# Recognizing a helix and its neighboring loops on glutamine amidotransferase

A valine, followed directly by a proline, forms a small nonpolar ridge on a helix of this glutamine amidotransferase from Acidobacteriota. Charged side chains, a strand and several loops surround it. The binder considered here is a 69-residue minibinder with two helices joined by a long loop.

Target sequence: MSKRVGITYRLEGKLVPYAKAVSAAGLEPVPLLPPGPGSLEGLDGLLVSGGSDLNPALYGQSRQPESDDPDDERDRMELALTREALEAGLPLLCICRGMQLLNVALGGDLIQHLSQEGHLARGVDDAHSITPEPDTVLARITGTAPYTVNSRHHQAVRRVGTDLVIAARAPDGIVEALEIPGRRFVVGVQWHPEERVPSHVPDTRLFEAFAREL

Starting binder sequence: QFPLAPEFAETFWAEYERFRRRVRNGDPEGPPRGDDYADAEEQERDLRMFEELFEEYGTPEVQERLRQQ

A model of the two together, with the target as the first chain:
Amino acid sequence: MSKRVGITYRLEGKLVPYAKAVSAAGLEPVPLLPPGPGSLEGLDGLLVSGGSDLNPALYGQSRQPESDDPDDERDRMELALTREALEAGLPLLCICRGMQLLNVALGGDLIQHLSQEGHLARGVDDAHSITPEPDTVLARITGTAPYTVNSRHHQAVRRVGTDLVIAARAPDGIVEALEIPGRRFVVGVQWHPEERVPSHVPDTRLFEAFAREL
Amino acid sequence: QFPLAPEFAETFWAEYERFRRRVRNGDPEGPPRGDDYADAEEQERDLRMFEELFEEYGTPEVQERLRQQ
Repeated sequence: MSKRVGITYRLEGKLVPYAKAVSAAGLEPVPLLPPGPGSLEGLDGLLVSGGSDLNPALYGQSRQPESDDPDDERDRMELALTREALEAGLPLLCICRGMQLLNVALGGDLIQHLSQEGHLARGVDDAHSITPEPDTVLARITGTAPYTVNSRHHQAVRRVGTDLVIAARAPDGIVEALEIPGRRFVVGVQWHPEERVPSHVPDTRLFEAFAREL
Repeated sequence: QFPLAPEFAETFWAEYERFRRRVRNGDPEGPPRGDDYADAEEQERDLRMFEELFEEYGTPEVQERLRQQ
């Protein structure tokens, strides 16, 4: 029996890599465009996709010039659904913007613009390495050996939200994965694994592990 | 492999047609927010990926619509 995963998105072309990745893992993708449904009723899991920057007011900061104009409708939908998934114990995979939103939903905040290079590298499949932390869900999926990932973000996690632990960092210390220990599945990653399925084993295994928990 | 859910097939198809018009027919809606595509090659790659989604997971009806493009 196939399980249904909601996929949040704004831009129609960006929906597709997520839909392909979850379909390849045996899941049924359900598109969730803002303003979205009022609930996760009928869904077995939630995937919060990449996209534009969160409104800095959500984490108590004034917007810096480098931050995108806010998409308040998307922010509202994704926060509401993410909080519902956490409350209900639904499996939750958060990617790029989605990891940052998970962090903010749990009281964390962000660096609005990175001063260092190497994290906004469009079209580069191997932008930088990440190192999974031992004794994490991510490490059980991928092992603890460092591996390279793509990178298309100019913001990053700063203060980590309540209940979250860091599951991976880049060599410059930027947080690349977050998770909530002890939950069915709550994992966020900063890179774009959906664009590396099936060609990259760690990213393929991430989607398979998510699917296994639905 | 499981096909796309029938009740969402029309949503996926509508998103595909909207994207195809933007990429291939010069749809005047313009690019959305700051996670936009860097160039046309990136857009074409994702459009092809959308077609692959239907080829691999679409219902026979959706696959026939795609062939008629």

All structures and outcomes here are computed, and none rests on a measured affinity. Each variant is made from, and compared with, the working design, meaning the best so far. The first working design is the starting binder, whose position on the target is uncertain.

## 1. F8→D + E15→V + Y57→T

Combining F8→D + E15→V in the binder's first helix with Y57→T in its second is predicted to be damaging. Neither this variant nor the start can be placed reliably on the target, so contacts cannot explain the difference. The start remains the working design.

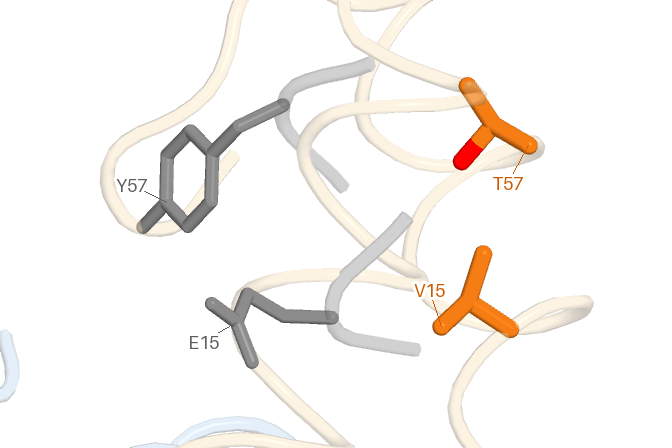
E15→V + Y57→T are shown with old side chains in gray and new ones in orange; target residues, blue in other close-ups, are too distant to appear. In every panel, a dashed line is a polar contact in that particular model; the discussion ignores those that don't recur across predictions.

## 2. F8→T + F50→W

The pair F8→T + F50→W, one mutation in each helix, is predicted to be advantageous. The binder now takes a defined position. Its W50 lies against target E12, L15 and V16 and hydrogen-bonds to the E12 backbone, while its T8 only grazes target E28, P29 and P31.

Tryptophan offers a broad nonpolar face and a ring NH that phenylalanine lacks. This may help explain the gain, although the two mutations are not tested separately. Both are carried forward.

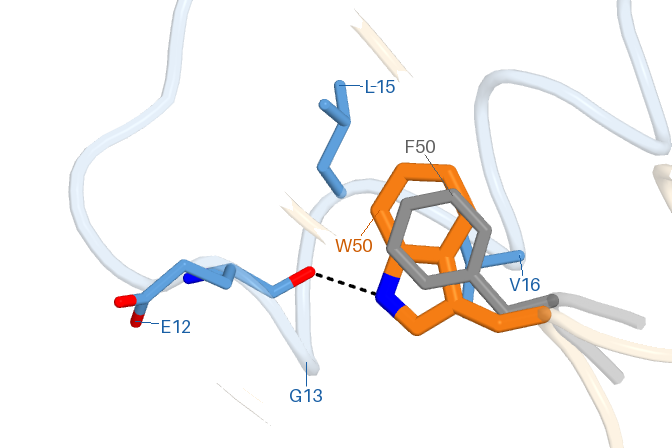
F50→W is shown with target E12, G13, L15 and V16.

## 3. F2→Y + F12→I + R33→D

A damaging effect is predicted for F2→Y + F12→I + R33→D. In the working design, F2 brushes target S2, F12 on the first helix covers target L15, A19, P29 and P31, and loop residue R33 hydrogen-bonds to the backbone of target P70. The variant has no dependable placement and is dropped. Losing either the ring at position 12 or the donor at position 33 could contribute.

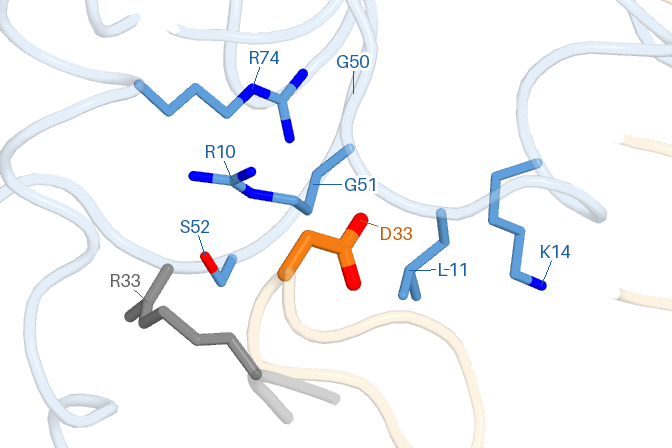
R33→D is overlaid on the earlier pose near target R10, L11, K14, S52 and R74.

## 4. L53→G

On its own, L53→G in the second helix is predicted to be severely damaging. The leucine rests against target V16, A19 and K20, and without it the binder's placement becomes uncertain. Glycine both removes the packing surface and tends to destabilize helices, so the cost may have two sources. Leucine stays.

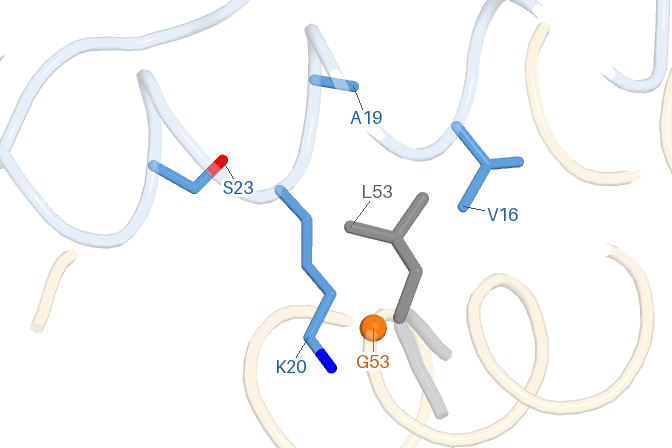
L53→G is shown with target V16, A19, K20 and S23.

## 5. Y57→I

One turn farther along, Y57→I is predicted to be damaging. Tyrosine contacts target S23, whereas isoleucine contacts target P29. The change of partner suggests that a shorter, branched side chain cannot reproduce the fit of the ring against the target helix. The working design keeps Y57.

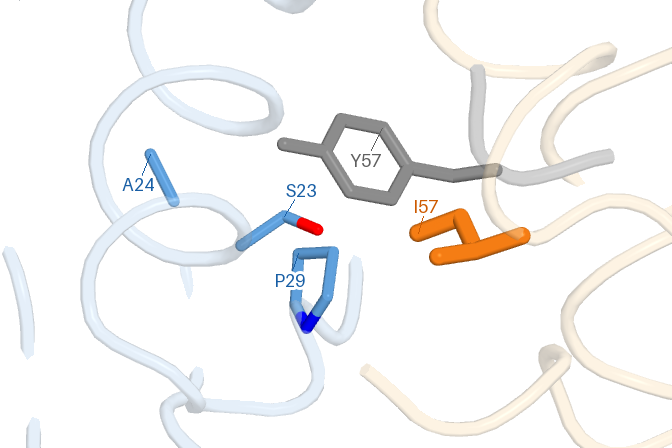
Y57→I appears beside target S23, A24 and P29.

## 6. A38→L + D39→S

In the connecting loop, A38→L + D39→S is predicted to be strongly damaging. Beforehand, A38 only skims target R122 and D39 has no consistent partner, yet the variant cannot be positioned reliably. These sparse contacts do not explain so large a loss, though altered loop shape or charge is a possibility. Neither mutation is kept.

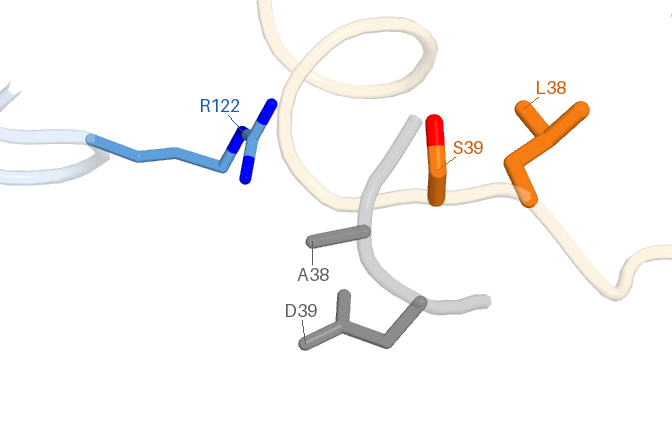
A38→L + D39→S is overlaid on the earlier pose beside target R122.

## 7. D46→L

The second-helix mutation D46→L is predicted to be highly advantageous. Aspartate touches target G13, while leucine reaches both G13 and P17. Elsewhere, the backbone of binder A5 gains a hydrogen bond to target E28, and binder R45 forms a salt bridge with target E195.

Glycine and proline offer no side-chain partner to compensate a carboxylate for the water it sheds. A nonpolar residue probably suits this patch better and may let the rest of the binder settle against the target. L46 joins the working design.

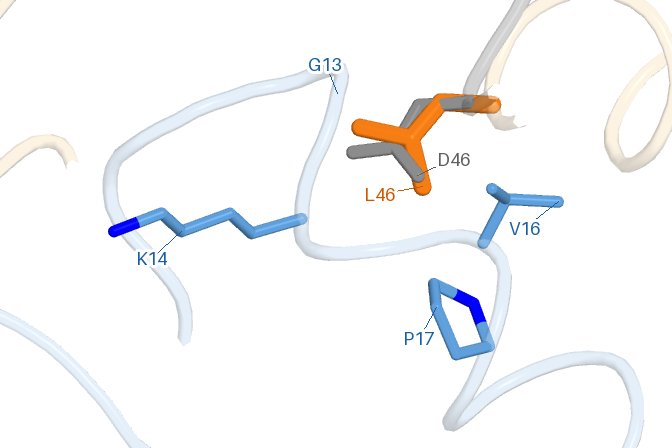
D46→L is shown with target G13, K14, V16 and P17.

## 8. M49→R + L53→F

Together, M49→R + L53→F in the second helix are predicted to be damaging. Methionine spans target V16, P17 and K20; arginine keeps only P17 and adds a salt bridge to target E195. F53 meets the same residues as the leucine it replaces.

Binder D36 gains contact with target K14, but binder L46 loses target P17. Binder R45 moves clear of the like-charged target R152 and loses its own bridge to E195. The new bridge thus appears to replace an existing one at some cost in packing. The variant is set aside.

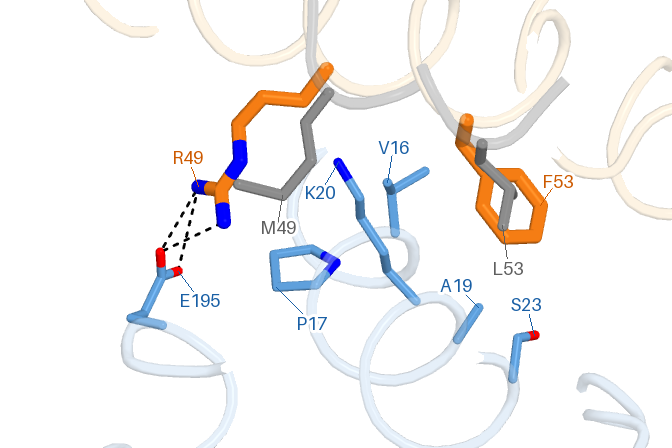
M49→R + L53→F appears with target V16, P17, A19, K20, S23 and E195.

## 9. P3→R + R22→A + L46→Y

The combination P3→R + R22→A + L46→Y is predicted to be tolerated, with essentially no net change. Binder Y46 preserves the contacts with target G13 and P17, adds K14 and hydrogen-bonds to E195. Binder R3, like the proline, only brushes target E28, while binder F2 gains target S23, L27 and E28. On the first helix, A22 gives up a salt bridge to target E12. Gains and losses may cancel, and the working design is unchanged.

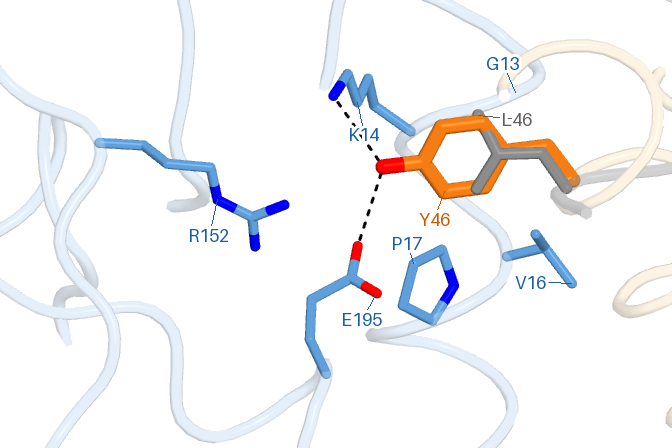
L46→Y is shown with target G13, K14, V16, P17, R152 and E195.

## 10. F12→Q + F19→L + L46→I

The prediction for F12→Q + F19→L + L46→I is that it is severely damaging. All three original residues supply packing: F12 against target L15, A19, P29 and P31, F19 against target E12 and G13, and L46 against target G13 and P17. Making one polar, shrinking another and reshaping the third plausibly spoils the fit. The variant's pose is uncertain, no single mutation can be blamed, and none is retained.

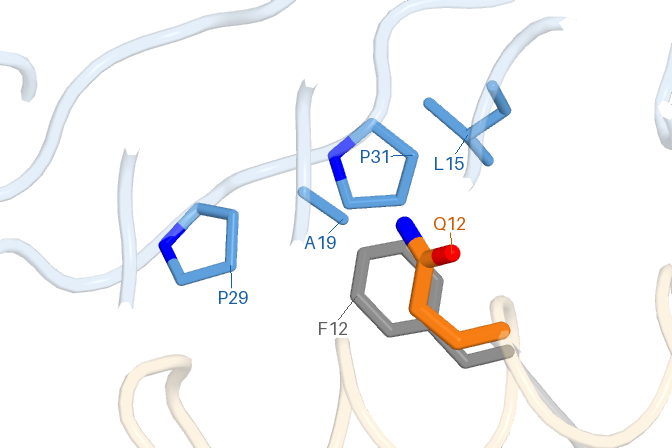
F12→Q is overlaid on the earlier pose with target L15, A19, P29 and P31.

## 11. R33→E

The charge reversal R33→E is predicted to be tolerated, leaving the design about level. In the working design, this loop arginine lies along target S52, D69 and D71, hydrogen-bonds to the P70 backbone and forms a salt bridge with D71. Glutamate holds no lasting contact. Those interactions apparently add little overall, perhaps because water competes well for exposed polar groups. With no gain from the change, R33 stays.

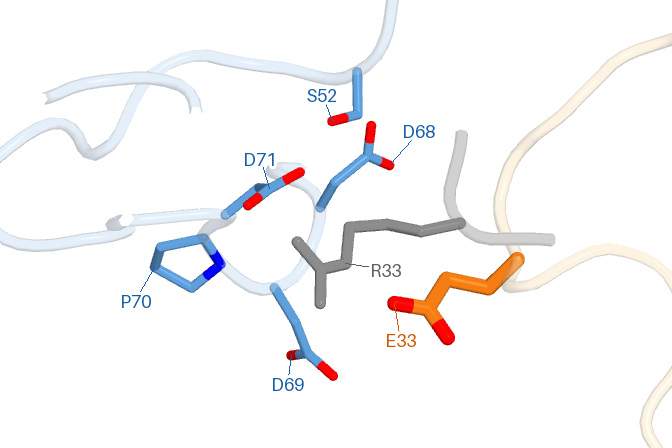
R33→E appears near target S52, D68, D69, P70 and D71.

## 12. E15→I + Y37→D + L46→Y

The variant E15→I + Y37→D + L46→Y is predicted to be strongly damaging. Binder E15 hydrogen-bonds to target Y9, despite sitting near the like-charged target E12, and isoleucine cannot make that bond. Aspartate removes the loop aromatic that leans on target K14. No reliable pose remains. Because Y46 is accommodated in variant 9, suspicion falls more on the other two mutations, although the context differs. All three are discarded.

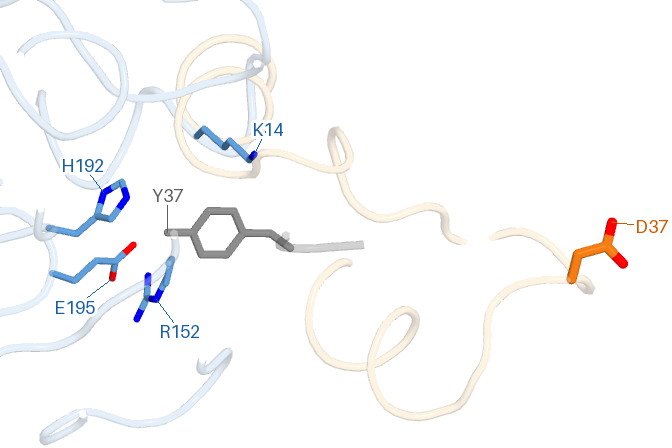
Y37→D is overlaid on the earlier pose near target K14, R152, H192 and E195.

## 13. T8→D + F19→Y + M49→S

Spanning both helices, T8→D + F19→Y + M49→S is predicted to be very damaging. Binder T8 now hydrogen-bonds to target E28, which an aspartate might repel. Y19 adds a hydroxyl where the ring meets target E12 and G13, and S49 puts a small polar group opposite target V16, P17 and K20. Any of these could matter, but the variant's placement is too uncertain to tell. The working design stands.

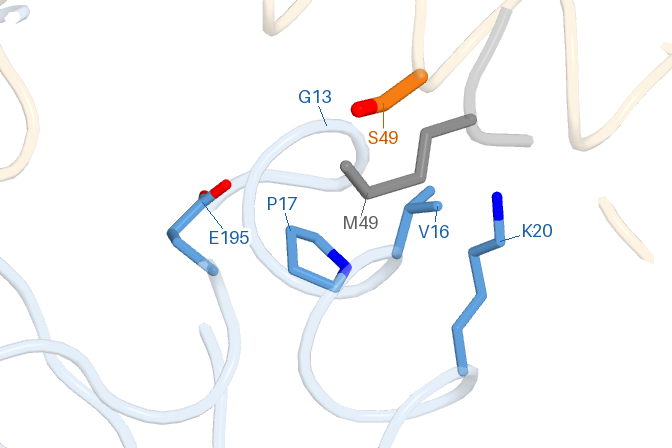
M49→S is shown with target G13, V16, P17, K20 and E195.

## 14. P3→R

Taken alone, P3→R in the binder's N-terminal loop is predicted to be advantageous. Arginine, like proline, makes only glancing contact with target E28. Its neighbor F2, however, settles against target S23, L27 and E28, while binder T11 loses target P31. The same F2 contacts appear in variant 9, which also carries R3, suggesting that removing proline's backbone constraint frees the ring to reach the target. R3 is carried forward.

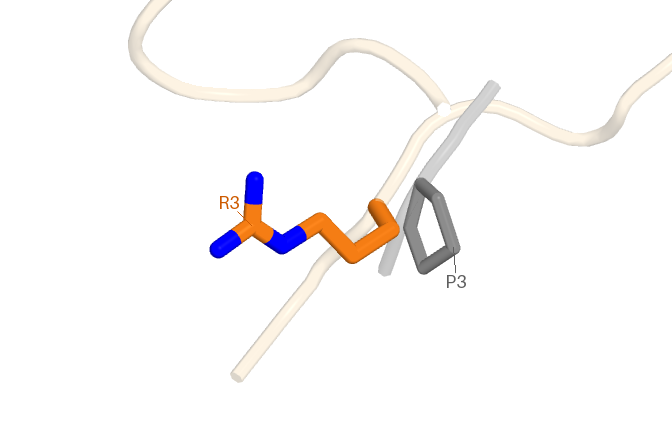
P3→R is shown with no target residue near enough to be drawn.

## 15. P32→S + Y37→R

The loop pair P32→S + Y37→R is predicted to be tolerated, with a neutral result. Serine loses proline's faint contact with target L11. Y37, which here lies against target L11, G13 and K14 and hydrogen-bonds to the G13 backbone, becomes an arginine that merely grazes target R122. New contacts from binder D36 to target S52 and from binder E52 to target K20 may compensate. Neither mutation is adopted.

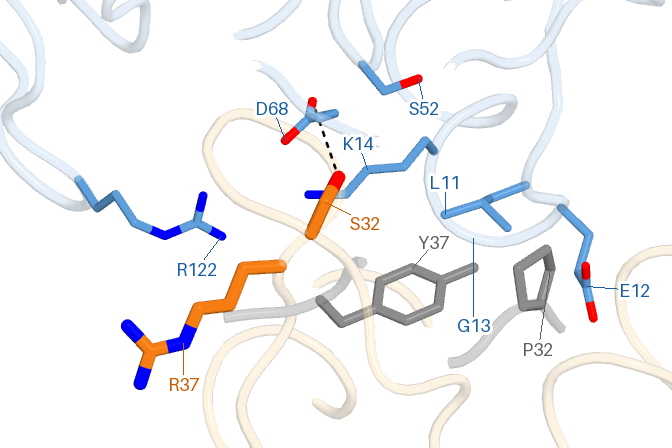
P32→S + Y37→R appears with target L11, E12, G13, K14, S52, D68 and R122.

## 16. F12→L + D35→Y + M49→A

The combination F12→L + D35→Y + M49→A is predicted to be advantageous. Loop residue D35 has no steady partner, whereas Y35 nestles against target R10, L11, S52 and D71 and hydrogen-bonds to S52, D71 and R74. The smaller helical residues touch less: L12 retains only target P31, and A49 only target V16.

Binder T8, T11 and E15 gain packing against target P29, P31 and L15, respectively. Binder E15 stops packing against target E12, and binder D36 and Y37 lose hydrogen bonds to target K14 and G13. The tyrosine plausibly outweighs the losses, but its effect is not isolated. All three mutations are kept.

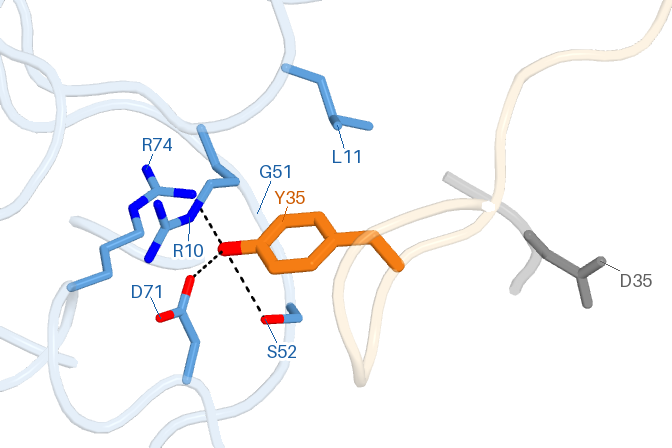
D35→Y is shown with target R10, L11, G51, S52, D71 and R74, with the old binder overlaid on the new pose.

## The resulting design

Variant 16 is the best of the series. It ranks far above the start and has a confidently predicted interface, carrying P3→R + F8→T + F12→L + D35→Y + D46→L + M49→A + F50→W.

Final binder sequence: QFRLAPETAETLWAEYERFRRRVRNGDPEGPPRGYDYADAEEQERLLRAWEELFEEYGTPEVQERLRQQ

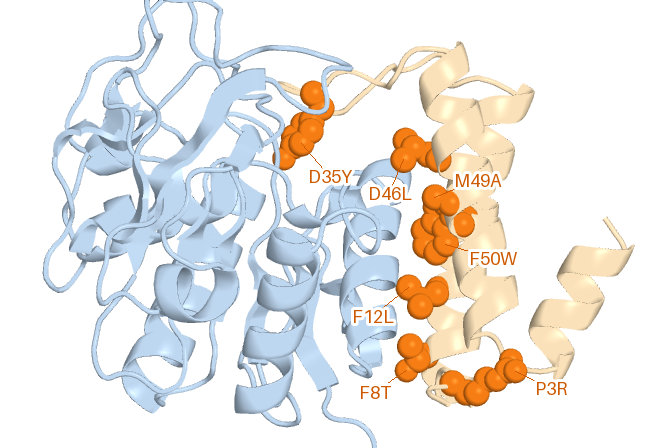
The whole final complex shows the target in pale blue, the binder in pale orange and side chains that differ from the start as orange spheres.

## What this target wants from a binder

The predictions favor a nonpolar face on the binder's second helix, laid along the target helix around V16 and P17. Single mutations give the clearest support to leucine at binder positions 46 and 53 and tyrosine at 57. Tryptophan at 50 is favored as part of a pair, and position 49 can shrink to alanine in a suitable combination.

Around that core, the favored design uses binder F2, T8 and L12 to meet the target strand from E28 to P31, apparently helped by the removal of proline at position 3. Binder E15 supplies a hydrogen bond to target Y9, and binder F19 covers target E12 and G13. In the loop, Y35 offers both a ring and a hydroxyl to the target site around S52, D71 and R74. Salt bridges border the interface, but adding one need not help, and the one from binder R33 appears dispensable where tested.

The predictions disfavor aspartate at binder position 46, glycine at 53 and isoleucine at 57. With less certainty, because the mutations come in groups, they also caution against aspartate at 8, polar replacements at 12 or 49, altering E15 or F19, and changing A38 and D39 together.